The target was a fatty acid kinase subunit A-like middle domain-containing protein from an unclassified Candidatus Omnitrophota, possibly a single domain of it, with the sequence: MITKYALEFILHSKDSSPEIIKNSLAEFGNGLVVSLDSTQKENCNYRVSMITEDPTLVFDLCSQLGRIRSVKVQEAVV

The starting binder was an antibody Fv, numbered sequentially along its heavy and light chains: VH: QVQLQQSGPELVRPGVSVKISCKGSGYTFTKSYMHWVKQSHAKSLEWIGVFLIRFDLINYNQKFKGRATMTVDKSSSTAYMELARLTSEDSAIYYCARFDRRINSGYRDDYWGQGTSVTVSS VL: DIVLTQSPASLAVSLGQRATISCRASESVQLDWLIFMNWFQQKPGQPPKLLISAASNLASGVPARFIGSGSGTDFSLNIHPVEEDDTAMYFCQQSIFAPATFGGGTKLEIK

Structure prediction before any mutation:
């Protein structure tokens, strides 16, 4: 039985784009959505959501892309 | 039999550059990340940066950005770190390292080069 | 940058006793329930070697007498019973935000 997790977080990155983030994360989960966070002054804040089996891997990768904030990690109910 | 083999010791004068190599074997080089770490004689450890080889992305510690240049040669499975405009504060041992993970867990295995001693003397 | 403060800087422990090393982070190294604190051992003349990841998970081949614990900003490494082979430097390290940073190190000697 493989546990899946629903992730939501904000990624602040000066050197990224929705395309770079999507390409980096695509193979590590499903339902990946990356959008600019319209509630922020700067256009460097990306709202990310996805379902993954390995949230630690996702955050390890994202920590190299930028600063992670507003994290929510929930076990998915089967 | 994962191995990281680094280039030999360097004795250089201030103001020049040094380029350190790190040849990986026993694993798929292009599906890995390569970290570089500095250890000064006071034994403090500093992360220089990481080359996410799989994604062709580099993340430098801001302290070294503009002086450190990381490159790779995928055909020879070799990573390089070049440090420019050396001062005596750059005298240290420099390591390359890689880390392996298991699913839904932190790191389980680590592999380090033997270290490259750089001495900057007037 | 996240500053990691280790204490003590050095300690000498009798064979078979307990060694306790602490590490305090200047900000949380935890995202929700996920912890990004690691411990490394470095013997003289060798590169560092991973002991513990995610605060408490043993790396491959590390004996169970190494026990990591903590959360948020406060972490510890316990070694019990201490053996001769444990003479080394010990470093905590965070991997939550770049740049990854290390504690100043703790020298453990067996007296």
């Amino acid at each position: 039985m493989i546990t899946k997790y629903a992730l939501e977080f904000i990624l602040h990155s000066k050197d990224s784009s929705p395309e770079i983030i999507k390409n980096s994360l695509a193979e590590f989960g499903n339902g990946l959505v990356v959008s600019l966070d319209s509630t922020q002054k700067e256009n460097c804040n990306y709202r990310v959501s996805m379902i993954t089996e390995d949230p630690t891997l996702v955050f390890d990768l994202c920590s190299q892309l930028g600063r992670i904030r507003s994290v929510k990690v929930q076990e998915a109910v089967v | 039999q994962v191995q990281l083999q680094q280039s030999g010791p360097e004795l250089v004068r201030p103001g020049v550059s040094v380029k350190i190599s790190c040849k990986g074997s026993g694993y798929t080089f292009t599906k890995s990340y390569m970290h570089w770490v500095k250890q000064s004689h006071a034994k403090s450890l500093e992360w220089i940066g990481v080359f996410l080889i799989r994604f062709d992305l580099i993340n430098y510690n801001q302290k070294f950005k503009g002086r450190a240049t990381m490159t790779v040669d995928k055909s020879s499975s070799t990573a390089y770190m070049e440090l420019a405009r050396l001062t005596s504060e750059d005298s240290a041992i420099y390591y390359c390292a890689r880390f392996d993970r298991r699913i839904n867990s932190g790191y389980r295995d680590d592999y380090w080069g033997q270290g490259t001693s750089v001495t900057v003397s007037s | 940058d996240i500053v990691l403060t280790q204490s003590p800087a050095s300690l000498a422990v009798s064979l078979g006793q307990r060694a306790t090393i602490s590490c305090r982070a200047s900000e949380s190294v935890q995202l929700d329930w996920l912890i990004f604190m690691n411990w490394f051992q470095q013997k003289p003349g060798q590169p560092p070697k991973l002991l513990i990841s995610a605060a408490s998970n043993l790396a491959s081949g590390v004996p169970a007498r190494f026990i990591g614990s903590g959360s948020g900003t406060d972490f510890s490494l316990n070694i019990h019973p201490v053996e001769e082979d444990d003479t080394a430097m010990y470093f905590c390290q965070q991997s939550i935000f770049a740049p990854a940073t290390f504690g100043g190190g703790t020298k453990l000697e067996i007296k």

The site was largely helical. It combined the target's hydrophobic Pro55, Leu57, Phe59 and Leu61 with acidic Glu27, Asp54 and Asp60, polar Gln64, and strand residues including Tyr5, Arg67 and Val73. All structures and outcomes here were computed, and none was measured. Each candidate was built from, and compared with, the best design so far, termed the template.

## Candidate 1: heavy R101Y

Heavy Arg101, in CDR-H3, formed a salt bridge with the target's Asp54 and lay against Thr56 and Leu57. The R101Y substitution seemed to hurt predicted binding. The complex could not be modelled reliably, but a bulky, rigid phenol may have fitted this partly acidic spot poorly.

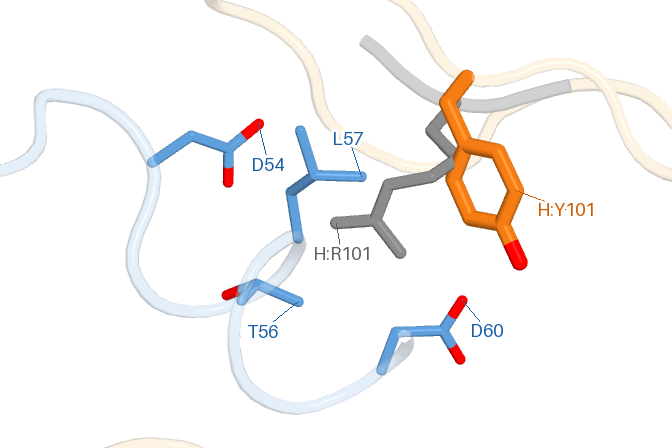
Heavy R101Y laid onto the template's pose, with the old side chain gray, the new one orange, and target Asp54, Thr56, Leu57 and Asp60 blue. Only one of the repeated predictions is pictured each time, with dashes for its possible hydrogen bonds; some don't hold up in repeat predictions, and the text doesn't count them.

## Candidate 2: heavy F55H and N59W, light W33Y and F97Q

Heavy Phe55 touched the target's Ser24, Phe28 and Leu61, and heavy Asn59 hydrogen-bonded to Gln64. Light Trp33 covered target Tyr5, Pro55 and Val73, while light Phe97 met Arg67 and Ile68. Introducing all four substitutions gave a large decline in predicted binding. The pose became uncertain, and no one substitution could be blamed.

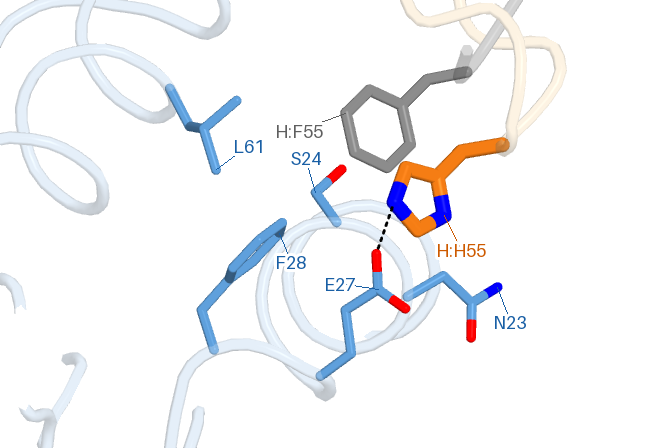
Heavy F55H near target Ser24, Phe28 and Leu61.

## Candidate 3: heavy R101H

The arginine that paired with the target's Asp54 was changed to histidine. For R101H, the model expected binding to hold, and the template was retained. Histidine hydrogen-bonded to Asp54 and still reached Thr56 and Leu57, suggesting that a compact polar ring could stand in for the charge.

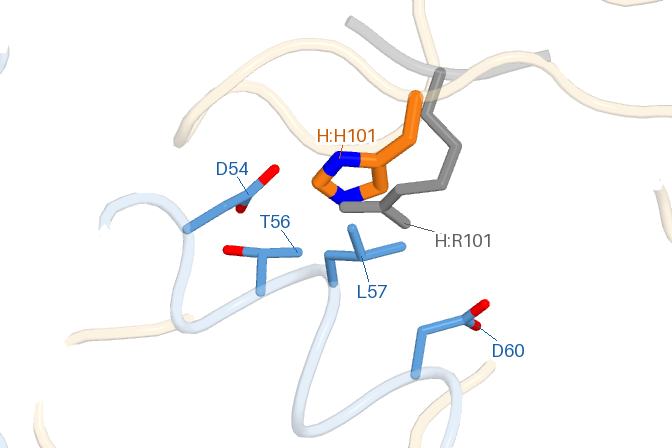
Heavy R101H among target Asp54, Thr56, Leu57 and Asp60.

## Candidate 4: light L34K

Light Leu34, in CDR-L1, rested on the target's Pro55 and Phe59. L34K appeared to harm predicted binding severely. No dependable pose emerged; burying a charged amine against these nonpolar rings was probably costly.

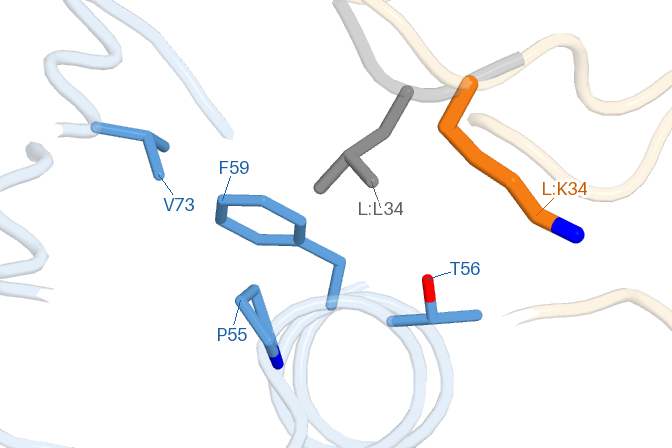
Light L34K beside target Pro55 and Phe59.

## Candidate 5: heavy R54H, light L31I

Heavy Arg54 formed a salt bridge with the target's Glu27, and light Leu31 nestled against Phe59, Ile68 and Val71. Introducing R54H and L31I produced no real shift in predicted binding, and neither was kept. Histidine hydrogen-bonded to Glu27 and isoleucine kept leucine's partners, so the chemistry was broadly conserved, although some contacts shifted elsewhere.

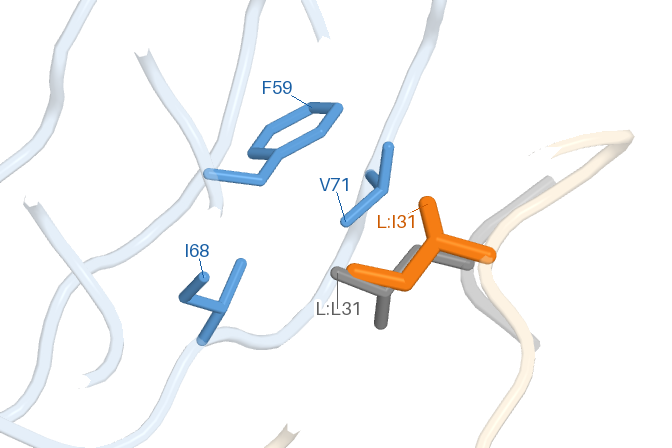
Light L31I with target Phe59, Ile68 and Val71.

## Candidate 6: heavy R54N and R101N, light L34Y and S95T

The two heavy arginines paired with the target's Glu27 and Asp54. Light Leu34 met target Pro55 and Phe59, and light Ser95 grazed Ser63. For this set, the model expected binding to fall sharply. The binder could not be placed with confidence. Losing both salt bridges, or bringing a hydroxyl to the nonpolar patch, may have contributed.

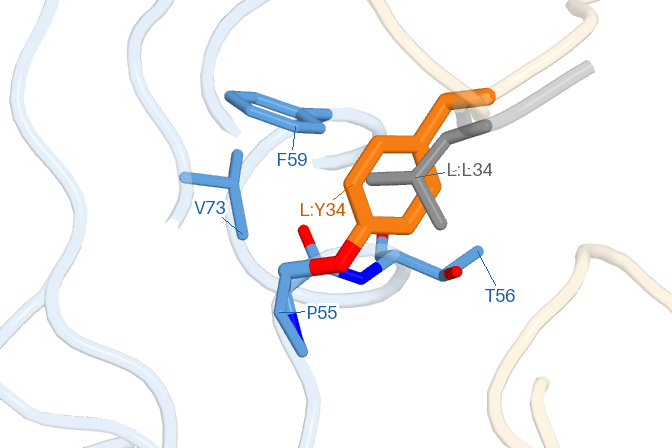
Light L34Y near target Pro55, Thr56, Phe59 and Val73.

## Candidate 7: heavy R54G

R54G removed the CDR-H2 side chain that paired with the target's Glu27. It seemed to do nothing to predicted binding, and the template stood. Glycine made no lasting contact, implying that the salt bridge contributed little, as is common when water competes for both charges.

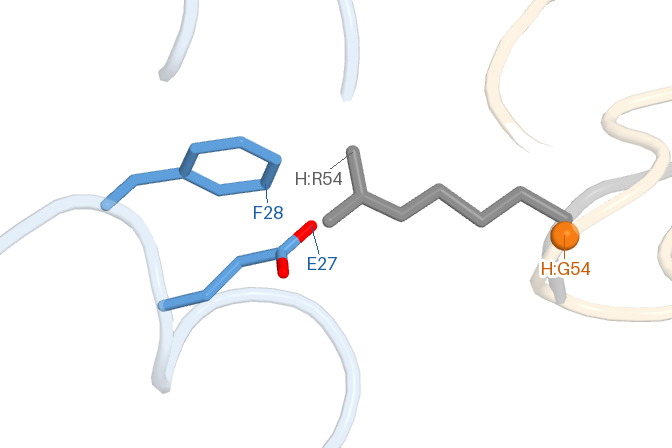
Heavy R54G beside target Glu27 and Phe28.

## Candidate 8: light W33E

Light Trp33 spread over the target's Tyr5, Pro55 and Val73. Introducing W33E brought a steep decline in predicted binding. The pose was unresolved, but a carboxylate was probably ill suited to a nonpolar patch on an otherwise acidic surface.

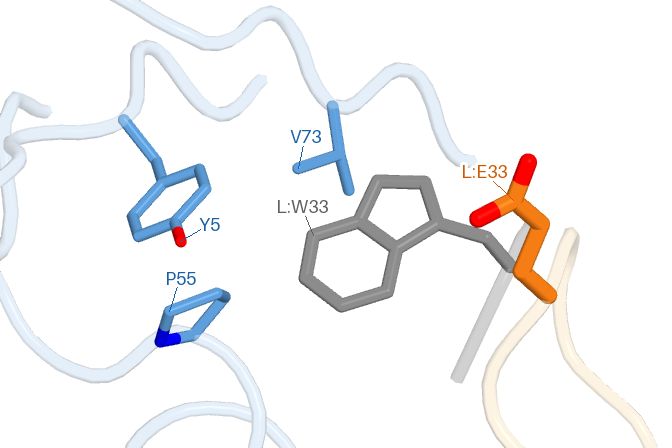
Light W33E with target Tyr5, Pro55 and Val73.

## Candidate 9: heavy R102K and R108G

In CDR-H3, heavy Arg102 only brushed the target's Asp54, and heavy Arg108 had no persistent partner on the target. For R102K with R108G, the model expected binding to rise greatly, and this candidate became the template.

Neither new residue gained a contact. Elsewhere, light Phe36 reached target Thr56 and light Ile96 reached Phe59 and Ile68, while heavy Asn59 lost its bond to the target's Gln64 backbone and light Phe97 left Ile68. A change in loop shape may have reseated the binder, though the two substitutions were not separated.

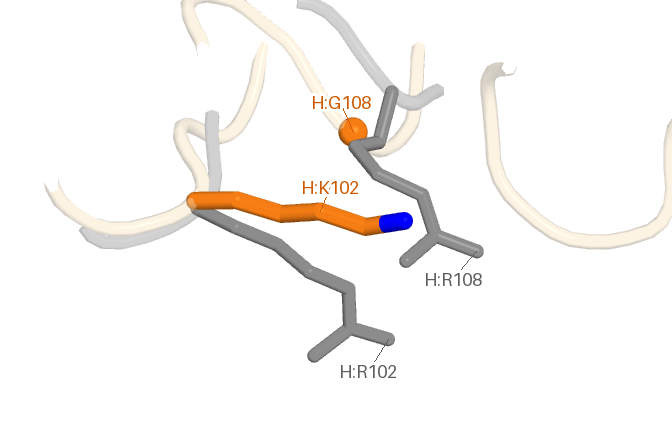
Heavy R102K and R108G, with no target residue close enough to draw.

## Candidate 10: heavy R101H

In the new template, heavy Arg101 kept its salt bridge to the target's Asp54, touched Thr56 and Leu57, and also hydrogen-bonded to Thr56. Here R101H seemed to help predicted binding, and it was carried forward. Histidine stayed against Thr56 and Leu57 and hydrogen-bonded to target Asp60. Since it had been neutral earlier, its benefit probably depended on the altered CDR-H3.

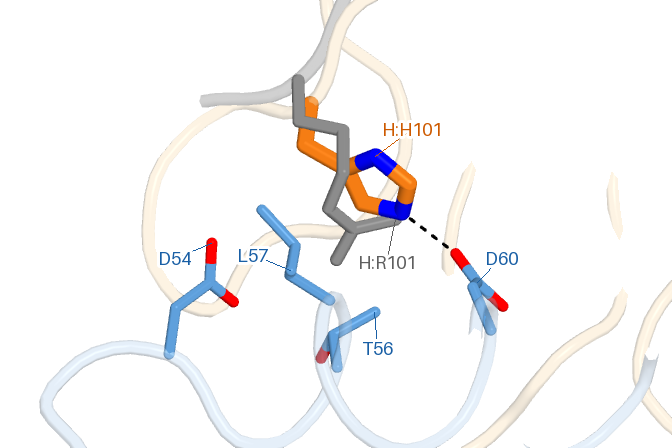
Heavy R101H with target Asp54, Thr56, Leu57 and Asp60.

## Candidate 11: light L34F

Light Leu34 still lay on the target's Pro55 and Phe59. Introducing L34F led to a decline in predicted binding. Phenylalanine additionally reached Thr56 and Val73, but light Asp32 and Trp33 both lost hydrogen bonds to the target's Val73 backbone. The larger ring may have displaced its neighbours.

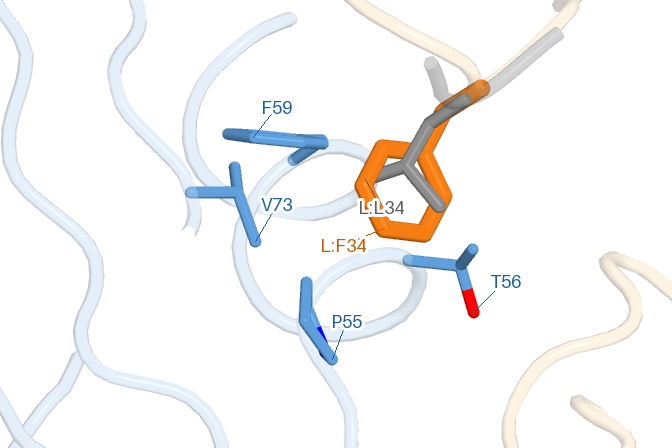
Light L34F against target Pro55, Thr56, Phe59 and Val73.

## Candidate 12: light I96V

Light Ile96, in CDR-L3, leaned on the target's Phe59 and Ile68. For I96V, the model expected binding to stay level, and isoleucine was retained. The shorter valine merely skimmed target Ser63 and Ile68, so the lost packing was probably not essential.

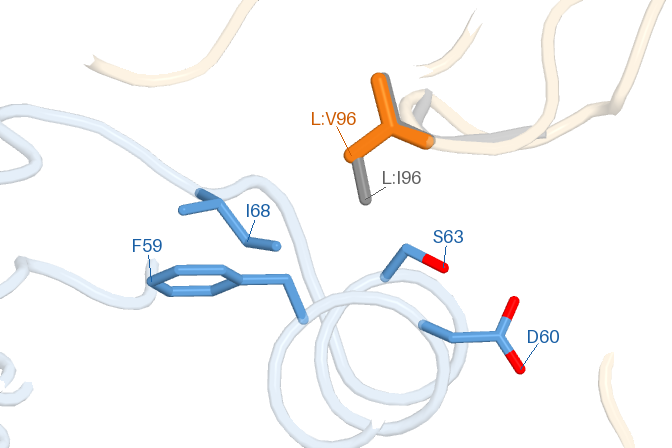
Light I96V near target Phe59, Ser63 and Ile68.

## Candidate 13: heavy Y33W and I103L, light W33Q and L34F

Heavy Tyr33 touched the target's Leu61, and heavy Ile103 grazed Glu53 and Asp54. Light Trp33 met target Tyr5 and Val73, bonding to the latter's backbone, and light Leu34 met Pro55 and Phe59. Together the substitutions seemed to help predicted binding, and all four entered the template.

Heavy Trp33 spanned target Asp60 and Leu61, and heavy Leu103 settled against Asp54. Light Gln33 made only faint contact, while light Phe34 covered target Tyr5, Pro55, Thr56 and Val73. Shrinking light residue 33 may have made room for the phenylalanine that was unfavourable alone, although the heavy substitutions could also explain the gain.

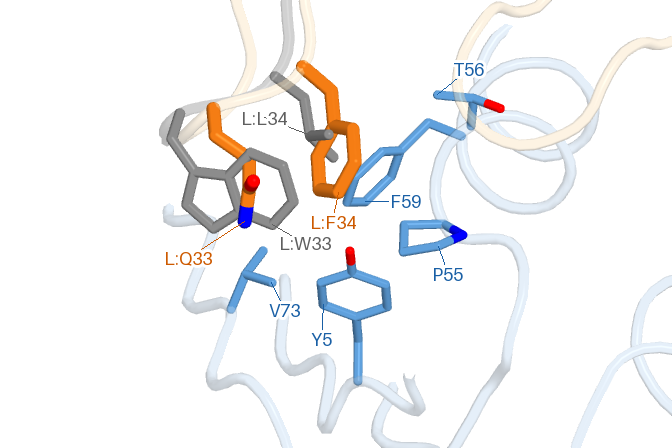
Light L34F and W33Q with target Tyr5, Pro55, Thr56, Phe59 and Val73.

## Candidate 14: heavy Y107G

Heavy Tyr107 had hydrogen-bonded to the target's Asp60 at the start but now made no consistent target contact. Introducing Y107G caused a large decline in predicted binding. Glycine made none either, yet heavy Leu103 left target Asp54 and light Phe34 left Tyr5 and Thr56. The tyrosine probably braced the loops from within the antibody.

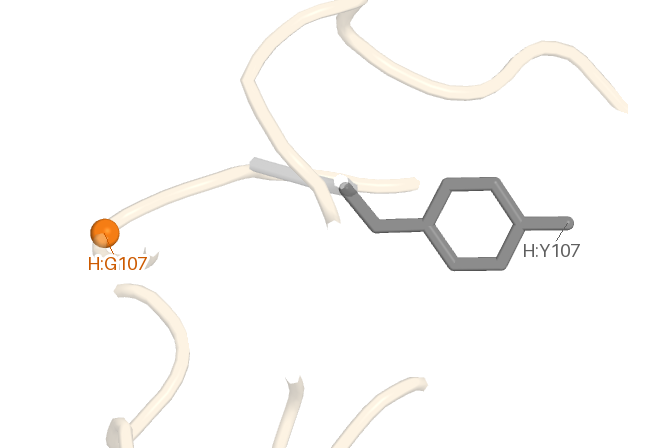
Heavy Y107G, with the old binder laid onto the new pose and no target residue close enough to draw.

## Candidate 15: light D32A and S95T

Light Asp32 lay against the target's Val73, and light Ser95 hardly reached Ser63. For D32A with S95T, the model expected binding to hold, and neither was adopted. Alanine kept the Val73 contact, and threonine only brushed target Asp60, Ser63 and Gln64. The carboxylate appeared dispensable.

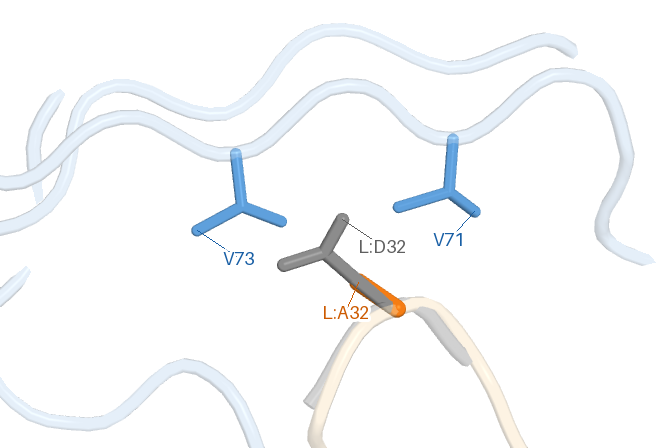
Light D32A beside target Val71 and Val73.

## Candidate 16: heavy S105T

Heavy Ser105 made glancing contact with the target's Thr56. S105T seemed to leave predicted binding unchanged and was not kept. Threonine touched Thr56 just as lightly, its extra methyl apparently finding nothing to fill.

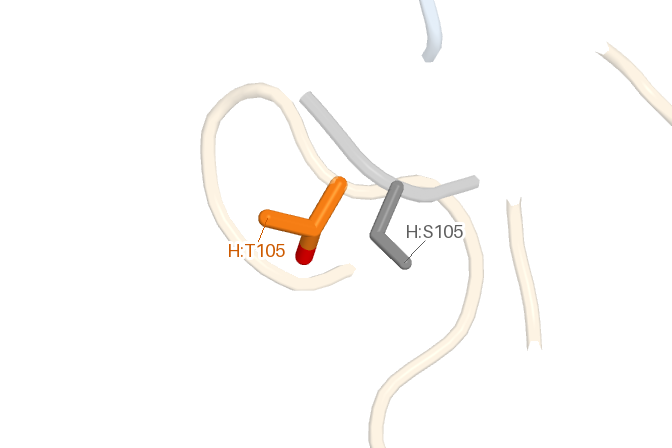
Heavy S105T, with no target residue close enough to draw.

## Candidate 17: heavy W33N, F55S and N104H, light E27Q

Heavy Trp33 covered the target's Asp60 and Leu61, heavy Phe55 met Ser24 and Leu61, and heavy Asn104 skirted Tyr5 and the stretch from Glu53 to Thr56. Light Glu27 formed a salt bridge with target Arg67. Introducing these four substitutions gave a large decline in predicted binding.

Heavy Asn33 hydrogen-bonded to target Gln64, and heavy His104 to Glu53 and Asp54. However, heavy Ser55 made little contact, light Gln27 made none that lasted, and both rings covering target Leu61 were gone. The new polar bonds probably could not offset these losses.

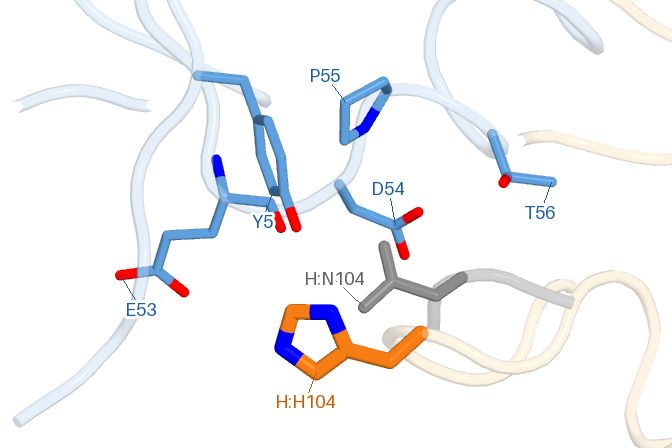
Heavy N104H near target Tyr5, Glu53, Asp54, Pro55 and Thr56.

## What the target favoured

Candidate 13 was the best design, with a confidently modelled interface and much better predicted binding than the start. It carried heavy Y33W, R101H, R102K, I103L and R108G, with light W33Q and L34F: VH: QVQLQQSGPELVRPGVSVKISCKGSGYTFTKSWMHWVKQSHAKSLEWIGVFLIRFDLINYNQKFKGRATMTVDKSSSTAYMELARLTSEDSAIYYCARFDHKLNSGYGDDYWGQGTSVTVSS VL: DIVLTQSPASLAVSLGQRATISCRASESVQLDQFIFMNWFQQKPGQPPKLLISAASNLASGVPARFIGSGSGTDFSLNIHPVEEDDTAMYFCQQSIFAPATFGGGTKLEIK

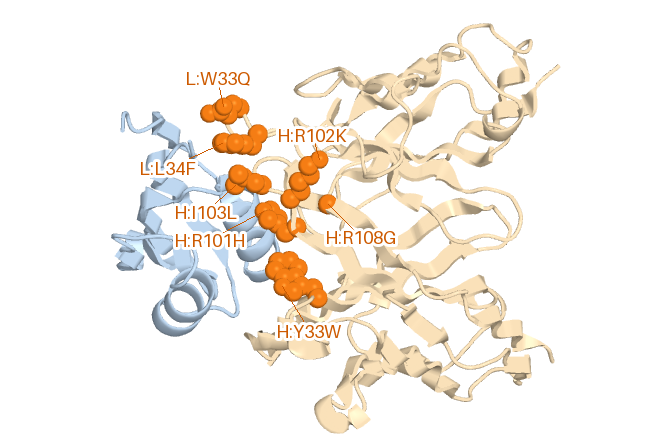
The final complex, with the target pale blue, the binder pale orange, and side chains that differ from the start as orange spheres.

The predictions favoured hydrophobic cover on two parts of the target. Light Leu31, Phe34, Phe36 and Ile96 covered the surface around target Pro55, Phe59 and Val73, and aromatic heavy Trp33 and Phe55 covered Leu61. Between them, a compact polar histidine at heavy 101 suited the target's Asp54, Thr56 and Leu57. Heavy Asn59 bonded to target Gln64 and light Glu27 paired with Arg67, though neither was tested alone; heavy Arg54's salt bridge was dispensable.

Away from direct contact, the predictions favoured heavy Lys102 and Gly108 as a pair, and keeping heavy Tyr107. They argued against glutamate at light 33, lysine at light 34, tyrosine at heavy 101, and enlarging light 34 on its own beside a tryptophan at light 33.